# A nanobody against a DUF3104 domain-containing protein

## The target and its site

The target was a DUF3104 domain-containing protein from *Euhalothece natronophila*, and the sequence used may represent one domain of it. The binder was a 126-residue nanobody, numbered sequentially along its chain rather than by an antibody convention. All structures and outcomes described here are unverified predictions from a structural model.

Target sequence: MSDENHTVFYGLRTEPDTDSPMQVAMVVNMGGDPLTVTLGDWLQLDLEEWEIAIASPGVTIEDLHAFELSDSQGVLLKPKKQ

Starting nanobody: QVQLVESGGGLVQAGDSLRLSCAASGRTFSLATVAWFRQAPGKEREFVAAINLRRGSTYYADSVRGRFTISKDNAKNTVNLRMNSLKSEDTAIYYCAASEWEFFGGYDGGVFYDYWGQGTQVTVSS

The two are predicted to dock like this:
Amino acid sequence: MSDENHTVFYGLRTEPDTDSPMQVAMVVNMGGDPLTVTLGDWLQLDLEEWEIAIASPGVTIEDLHAFELSDSQGVLLKPKKQ
Amino acid sequence: QVQLVESGGGLVQAGDSLRLSCAASGRTFSLATVAWFRQAPGKEREFVAAINLRRGSTYYADSVRGRFTISKDNAKNTVNLRMNSLKSEDTAIYYCAASEWEFFGGYDGGVFYDYWGQGTQVTVSS
Repeated sequence: MSDENHTVFYGLRTEPDTDSPMQVAMVVNMGGDPLTVTLGDWLQLDLEEWEIAIASPGVTIEDLHAFELSDSQGVLLKPKKQ
Repeated sequence: QVQLVESGGGLVQAGDSLRLSCAASGRTFSLATVAWFRQAPGKEREFVAAINLRRGSTYYADSVRGRFTISKDNAKNTVNLRMNSLKSEDTAIYYCAASEWEFFGGYDGGVFYDYWGQGTQVTVSS
């Protein structure tokens, strides 16, 4: 478990001013060791309102509340449609 | 397009204080994080400090924690780095960088910063 935050990027972005602006979330493992992502806790998101938009090759997610990312893998999440 | 311009660099003596400013222009409404990086001759660029513009959270490299303060000046639309207790090892070109992502972690990863200034020299003599 990396507690240093130097090996994992996680953050939020609001899409540019467009017809359908939305907030997106991303996590990328930039370190060497696999790690368990608890993105709901890290970003304080209600993950039932979010879904995966893009995932790196090889990522397997059985539970969005906790999943593993290996080195150089990432996941982009978006809000579910209303 | 966003342009970043640093100012405030100069020659100071060890123990002095210095204040750097980063002015942003262009489409700045989308910026969510601003950081300072620095690069000494012959060394890799290293992270110094960052601020999440949406939440006000600040982050510091261990080498500067307690000595440097990053802050936002809303009236001037600038991000400042106040550097106290300067040491010779703080000598470097200081770069302002900005991202449209709000960083909650990984703020020292330069690859996620979309915009960079041209840098301002800080030289600390002993």

The site centered on a target strand running from Val8 to Arg13. Around it lay the strand residues Val24, Ala25, Met26 and Leu76, the helical Trp42 and Leu43, and loops bearing His6, Thr7, Pro16, Asp17 and Met30.

The nanobody engaged this surface through CDR3, its third binding loop. Its Glu102, Phe104, Gly105 and Gly106 formed backbone hydrogen bonds with the target strand, while Trp101, Phe103, Phe104 and Phe112 lay against largely nonpolar patches. Each variant was compared with the parent sequence, the best design up to that point.

## CDR3 along the target strand

With phenylalanine 104 to valine and glycine 106 to leucine, the variant was predicted to come out far behind the parent sequence. The binder's Phe104 had rested against the target's Tyr10, Leu12 and Leu43, and Gly106 had bonded to the backbone of target Val8. The variant had no reliable placement on the target. Valine may have been too short, or leucine may have crowded a close backbone approach.

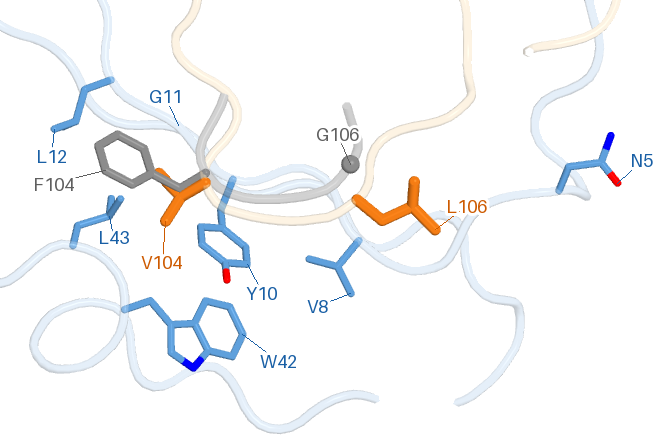
Phenylalanine 104 to valine and glycine 106 to leucine near target Val8, Tyr10, Leu12 and Leu43, with old side chains gray, new ones orange and target residues blue. Dashes in these pictures mark polar contacts in a single prediction; the description keeps to bonds found in a majority of the models.

Two edits were next made to the binder: tryptophan 101 to phenylalanine and phenylalanine 104 to methionine. The predicted outcome was a steep decline in binding. Trp101 had spread across the target's Phe9, Gly11, Leu12, Arg13, Val24, Ala25, Met26 and Leu76, and no dependable binding geometry emerged for the variant. Both replacements were hydrophobic, suggesting that size or shape mattered at one or both positions.

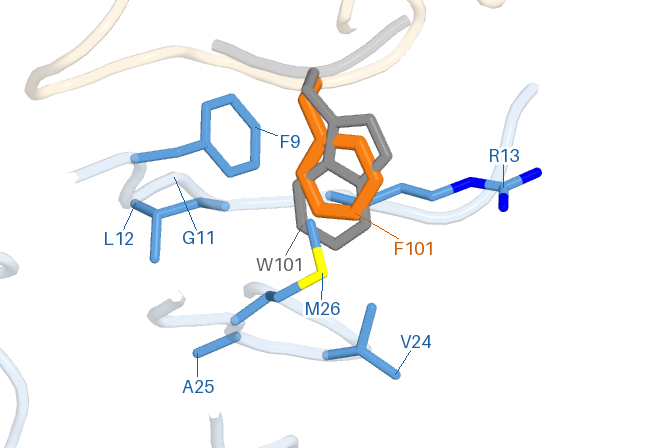
Tryptophan 101 to phenylalanine beside target Phe9, Leu12, Arg13, Val24 and Met26.

Under glycine 109 to phenylalanine, computed affinity held about steady. The binder's glycine had made no lasting contact, whereas the new ring lay against the target's His6, Thr7 and Met30. The added contact brought no clear benefit, and the edit was not kept.

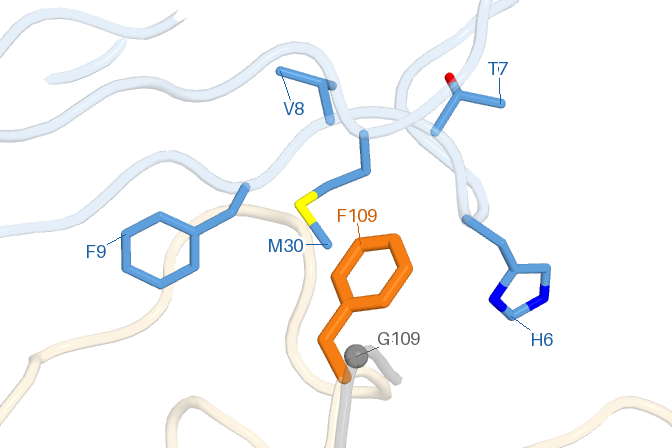
Glycine 109 to phenylalanine near target His6, Thr7 and Met30.

When phenylalanine 103 to arginine and phenylalanine 104 to histidine were modeled together, the complex was destabilized. The binder's Phe103 had leaned on target Phe9, but arginine only grazed Tyr10 and Gly11. His104 merely brushed target Tyr10, losing the old backbone bond and packing. Elsewhere, binder Phe29 reached target Pro16, and Trp101 left target Leu76. The polar pair probably suited these nonpolar surfaces poorly.

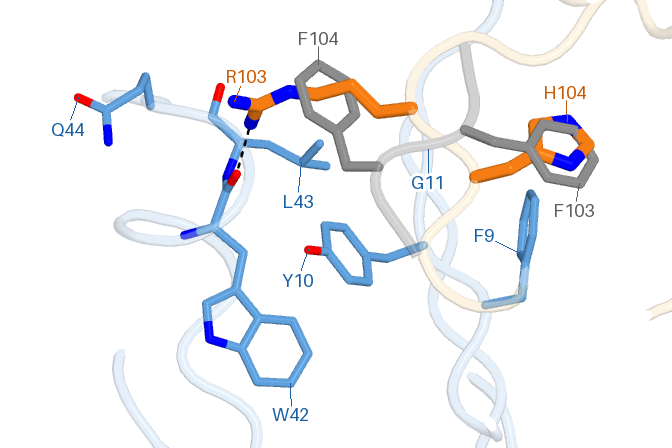
Phenylalanine 103 to arginine and phenylalanine 104 to histidine near target Phe9, Tyr10, Gly11 and Leu43, with the old binder laid onto the new pose.

Tested alone, tryptophan 101 to leucine was expected to fall far behind the parent sequence. The broad contact of the binder's indole ring gave way to a complex that could not be placed with confidence. This single edit pointed to Trp101 as an anchor, probably because a smaller side chain could not span the target's Phe9, Arg13 and Met26.

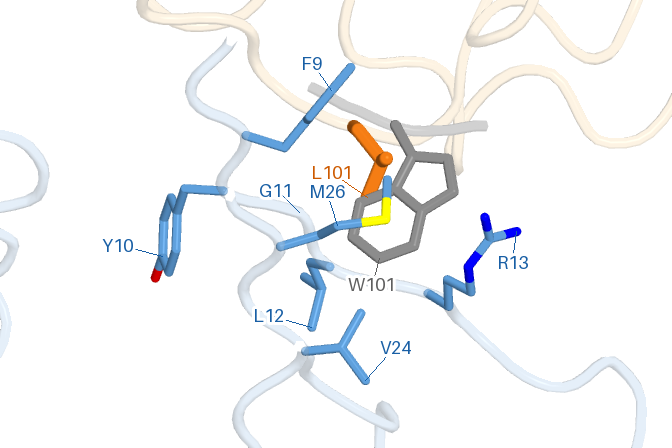
Tryptophan 101 to leucine among target Phe9, Gly11, Leu12, Arg13, Val24 and Met26.

## The flanks of the CDR3 contact

The binder then received phenylalanine 112 to threonine, with essentially no change in predicted binding. The ring had covered the target's Phe9, Met26, Val28 and Met30, while threonine reached only Phe9. Binder Gly106 also lost its backbone bond to target Val8, but Phe103 gained contact with target Met26, perhaps compensating. The parent sequence was retained.

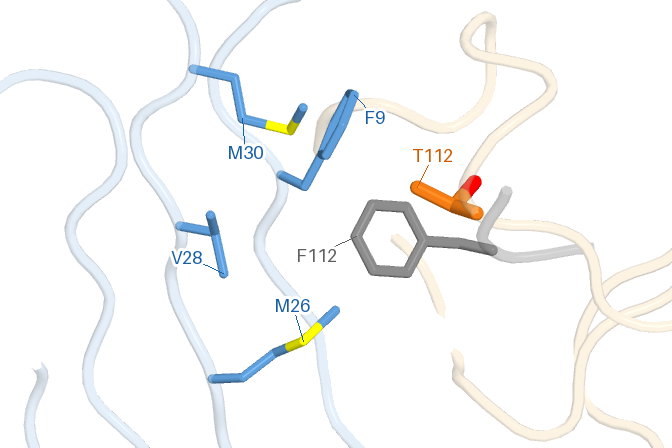
Phenylalanine 112 to threonine beside target Phe9, Met26, Val28 and Met30.

Under glutamate 102 to leucine and phenylalanine 112 to methionine, predicted affinity dropped sharply. The binder's Glu102 had both packed against target Leu12 and bonded to its backbone, but the variant found no convincing pose. Since position 112 had tolerated threonine, suspicion fell on position 102, although the methionine was never tested alone.

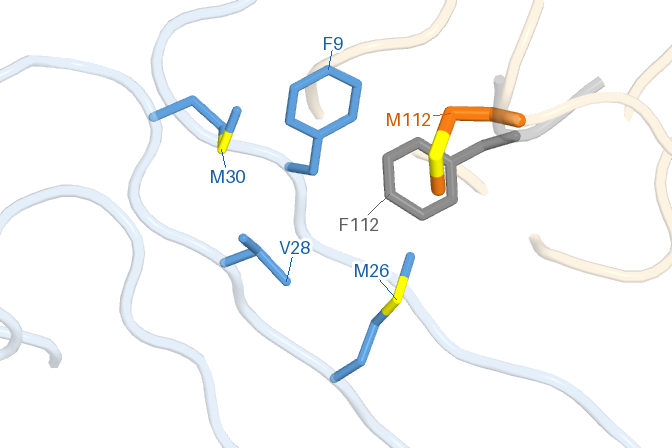
Phenylalanine 112 to methionine near target Phe9, Met26, Val28 and Met30.

When glutamate 100 to threonine and glycine 105 to phenylalanine were modeled, the complex was greatly destabilized. The binder's Glu100 had formed a salt bridge with target Arg13, and Gly105 a backbone bond with target Tyr10. The new arrangement was too uncertain to interpret. Either the lost charge or a bulky ring in place of a flexible glycine could have contributed.

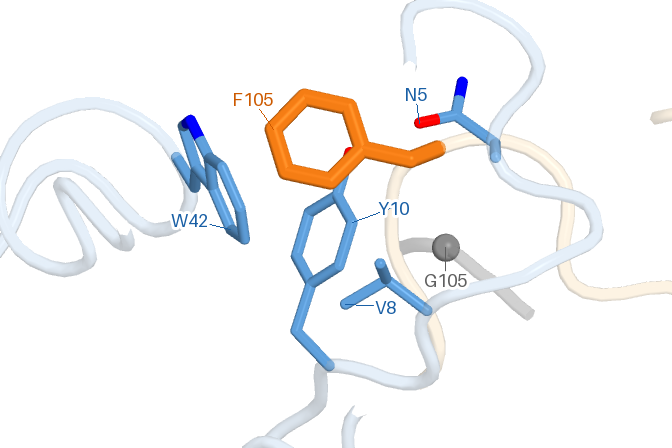
Glycine 105 to phenylalanine near target Val8, Tyr10 and Trp42, with the variant laid onto the earlier design's pose.

## The surface around target Phe9 and Tyr10

With phenylalanine 103 to isoleucine, the variant was predicted to come out ahead of the parent sequence. Isoleucine packed against target Phe9 as the ring had, and binder Trp101 lost contact with target Leu76. These contacts did not explain the gain, though a β-branched residue may have favored the extended backbone needed for strand pairing. This variant became the parent sequence.

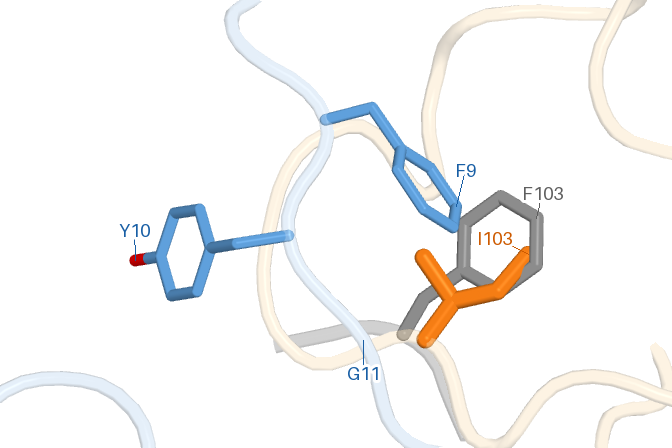
Phenylalanine 103 to isoleucine beside target Phe9, Tyr10 and Gly11.

The next edits were isoleucine 103 to leucine and phenylalanine 104 to tyrosine. The computed outcome was a decline in binding. Tyr104 preserved the backbone bond and the packing on the target's Tyr10, Leu12 and Leu43. Leu103, however, left target Phe9 and only skimmed Tyr10, Gly11 and Met26. Binder Trp101 also lost Phe9, while binder Val111 gained it and Phe112 touched target Met26. The rearrangement suggested a poorer fit at position 103, but a cost from the tyrosine hydroxyl could not be excluded.

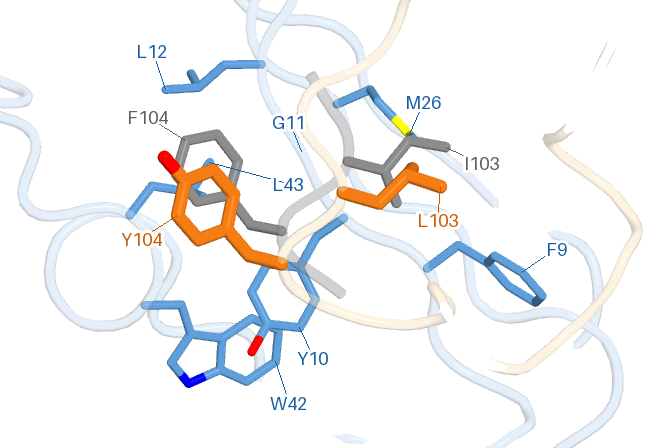
Isoleucine 103 to leucine and phenylalanine 104 to tyrosine near target Phe9, Tyr10, Leu12, Met26 and Leu43.

## CDR1 at the rim

Under phenylalanine 29 to tyrosine and serine 30 to alanine, both in the binder's CDR1, expected affinity stayed about the same. The original residues had only brushed target Pro16. Tyr29 packed against the target's Pro16 and Asp17 and hydrogen-bonded to Asp17, while Ala30 made no persistent contact. Binder Arg27 gained a salt bridge with Asp17 as well. Such polar bonds at a rim compete with water, which may explain their small effect. Neither edit was carried forward.

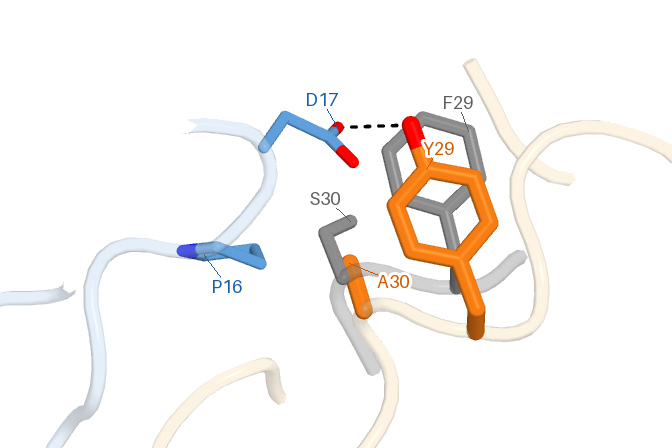
Phenylalanine 29 to tyrosine and serine 30 to alanine near target Pro16 and Asp17.

## The strand from target Tyr10 to Arg13

When glutamate 102 to phenylalanine was modeled, the complex was strongly destabilized. The binder kept its backbone bond to target Leu12 but lost the packing against it. Together with the earlier leucine variant, this suggested that the position disfavored bulky hydrophobic groups despite its nonpolar neighbor.

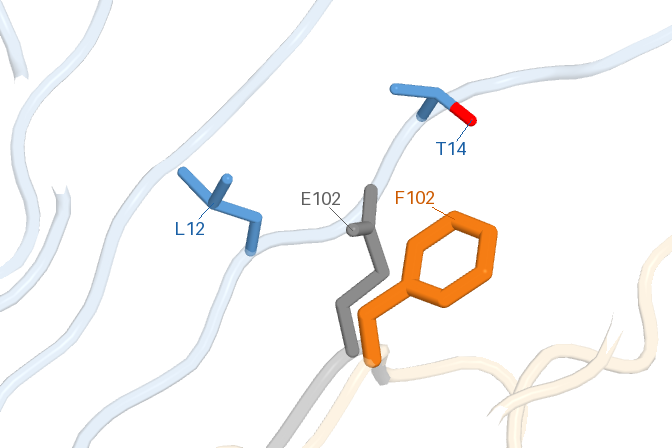
Glutamate 102 to phenylalanine beside target Leu12 and Thr14.

A variant with glycine 105 to tryptophan and phenylalanine 112 to tryptophan was predicted to finish far behind the parent sequence. Trp105 kept the backbone bond to target Tyr10 and added packing against it. Trp112 touched the target's Phe9 and Met30, as the parent's phenylalanine had, and binder Trp101 picked up target Ala25. The contacts did not account for the loss, though either large ring might have strained the loop.

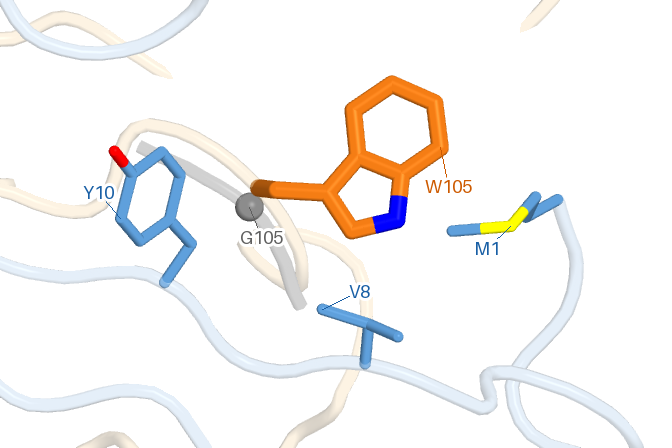
Glycine 105 to tryptophan near target Met1, Val8 and Tyr10.

A single edit followed, glutamate 100 to alanine, and predicted binding was little changed. Alanine still touched target Arg13 but could not form the salt bridge. That ion pair therefore seemed dispensable, making Phe105 the likelier problem in the earlier variant that had paired it with Thr100. Glu100 stayed in the binder.

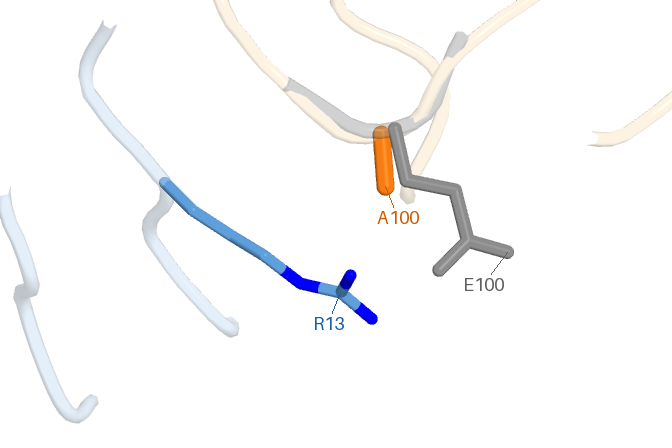
Glutamate 100 to alanine beside target Arg13.

Under glycine 105 to glutamate, computed affinity went down. The binder again kept its backbone bond to target Tyr10 and gained packing against that residue. Every variant with a side chain here had fared worse, and this one isolated the position. The loop may have needed a backbone conformation that glycine adopts most easily.

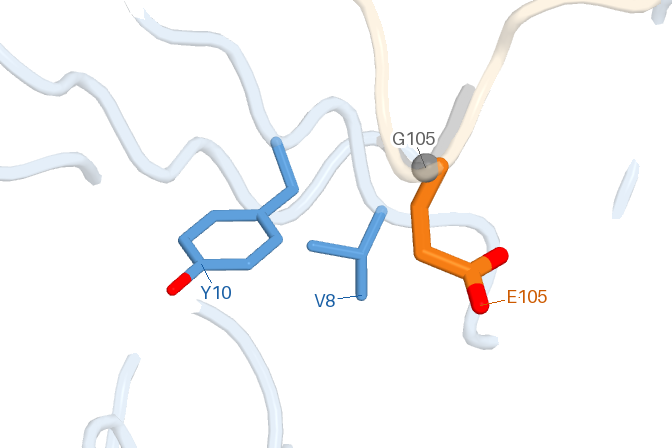
Glycine 105 to glutamate near target Val8 and Tyr10.

## The target's N-terminal loop

When aspartate 108 to asparagine and glycine 109 to phenylalanine were modeled together, the complex was stabilized. In the parent sequence, Asp108 had only grazed the target's Glu4 and Thr7. Asn108 hydrogen-bonded to the backbone of target His6, and Phe109 lay against His6, Thr7 and Met30. Removing a negative charge near this acidic segment may have helped. However, asparagine was never tested alone, and Phe109 had been neutral only before Ile103 was introduced, so neither edit could take sole credit. Both were kept.

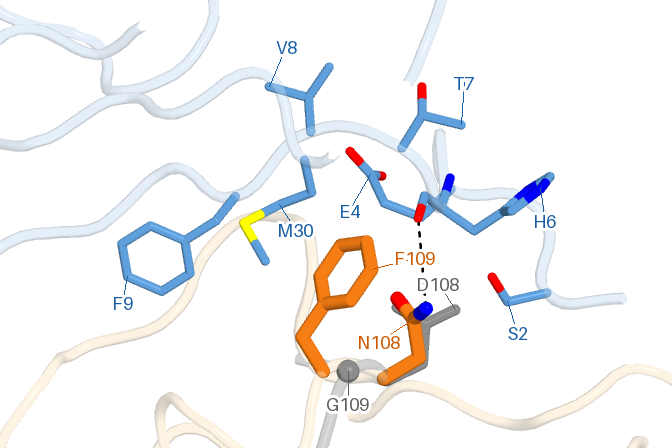
Aspartate 108 to asparagine and glycine 109 to phenylalanine near target Glu4, His6, Thr7 and Met30.

## The whole interface

The best design carried Ile103, Asn108 and Phe109. It was predicted to bind far better than the starting nanobody, with moderate confidence in the modeled interface. Outside CDR3, its Phe29 touched target Asp17, and framework Arg65 formed a salt bridge with target Asp3.

Final nanobody: QVQLVESGGGLVQAGDSLRLSCAASGRTFSLATVAWFRQAPGKEREFVAAINLRRGSTYYADSVRGRFTISKDNAKNTVNLRMNSLKSEDTAIYYCAASEWEIFGGYNFGVFYDYWGQGTQVTVSS

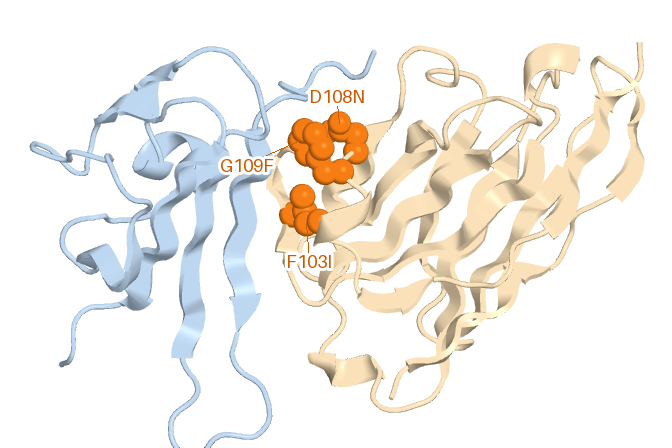
The final complex, with the target pale blue, the binder pale orange and the side chains that differ from the start as orange spheres.

The predictions favored a CDR3 that paired its backbone with the target's Val8, Tyr10 and Leu12 and was anchored by tryptophan at binder position 101. They favored glutamate at 102, isoleucine at 103 against target Phe9, and glycine at 105. Phe104 and Gly106 also appeared worth keeping, although they were changed only in combinations. Beside the target's N-terminal loop, a neutral amide at 108 together with an aromatic ring at 109 was preferred.

Binder position 100 tolerated alanine and position 112 threonine, while extra CDR1 contacts offered no clear predicted gain. The predictions argued against a smaller side chain at 101, bulky hydrophobic groups at 102, a polar pair at 103 and 104, and any of the side chains tried at 105, even where they added contact with the target.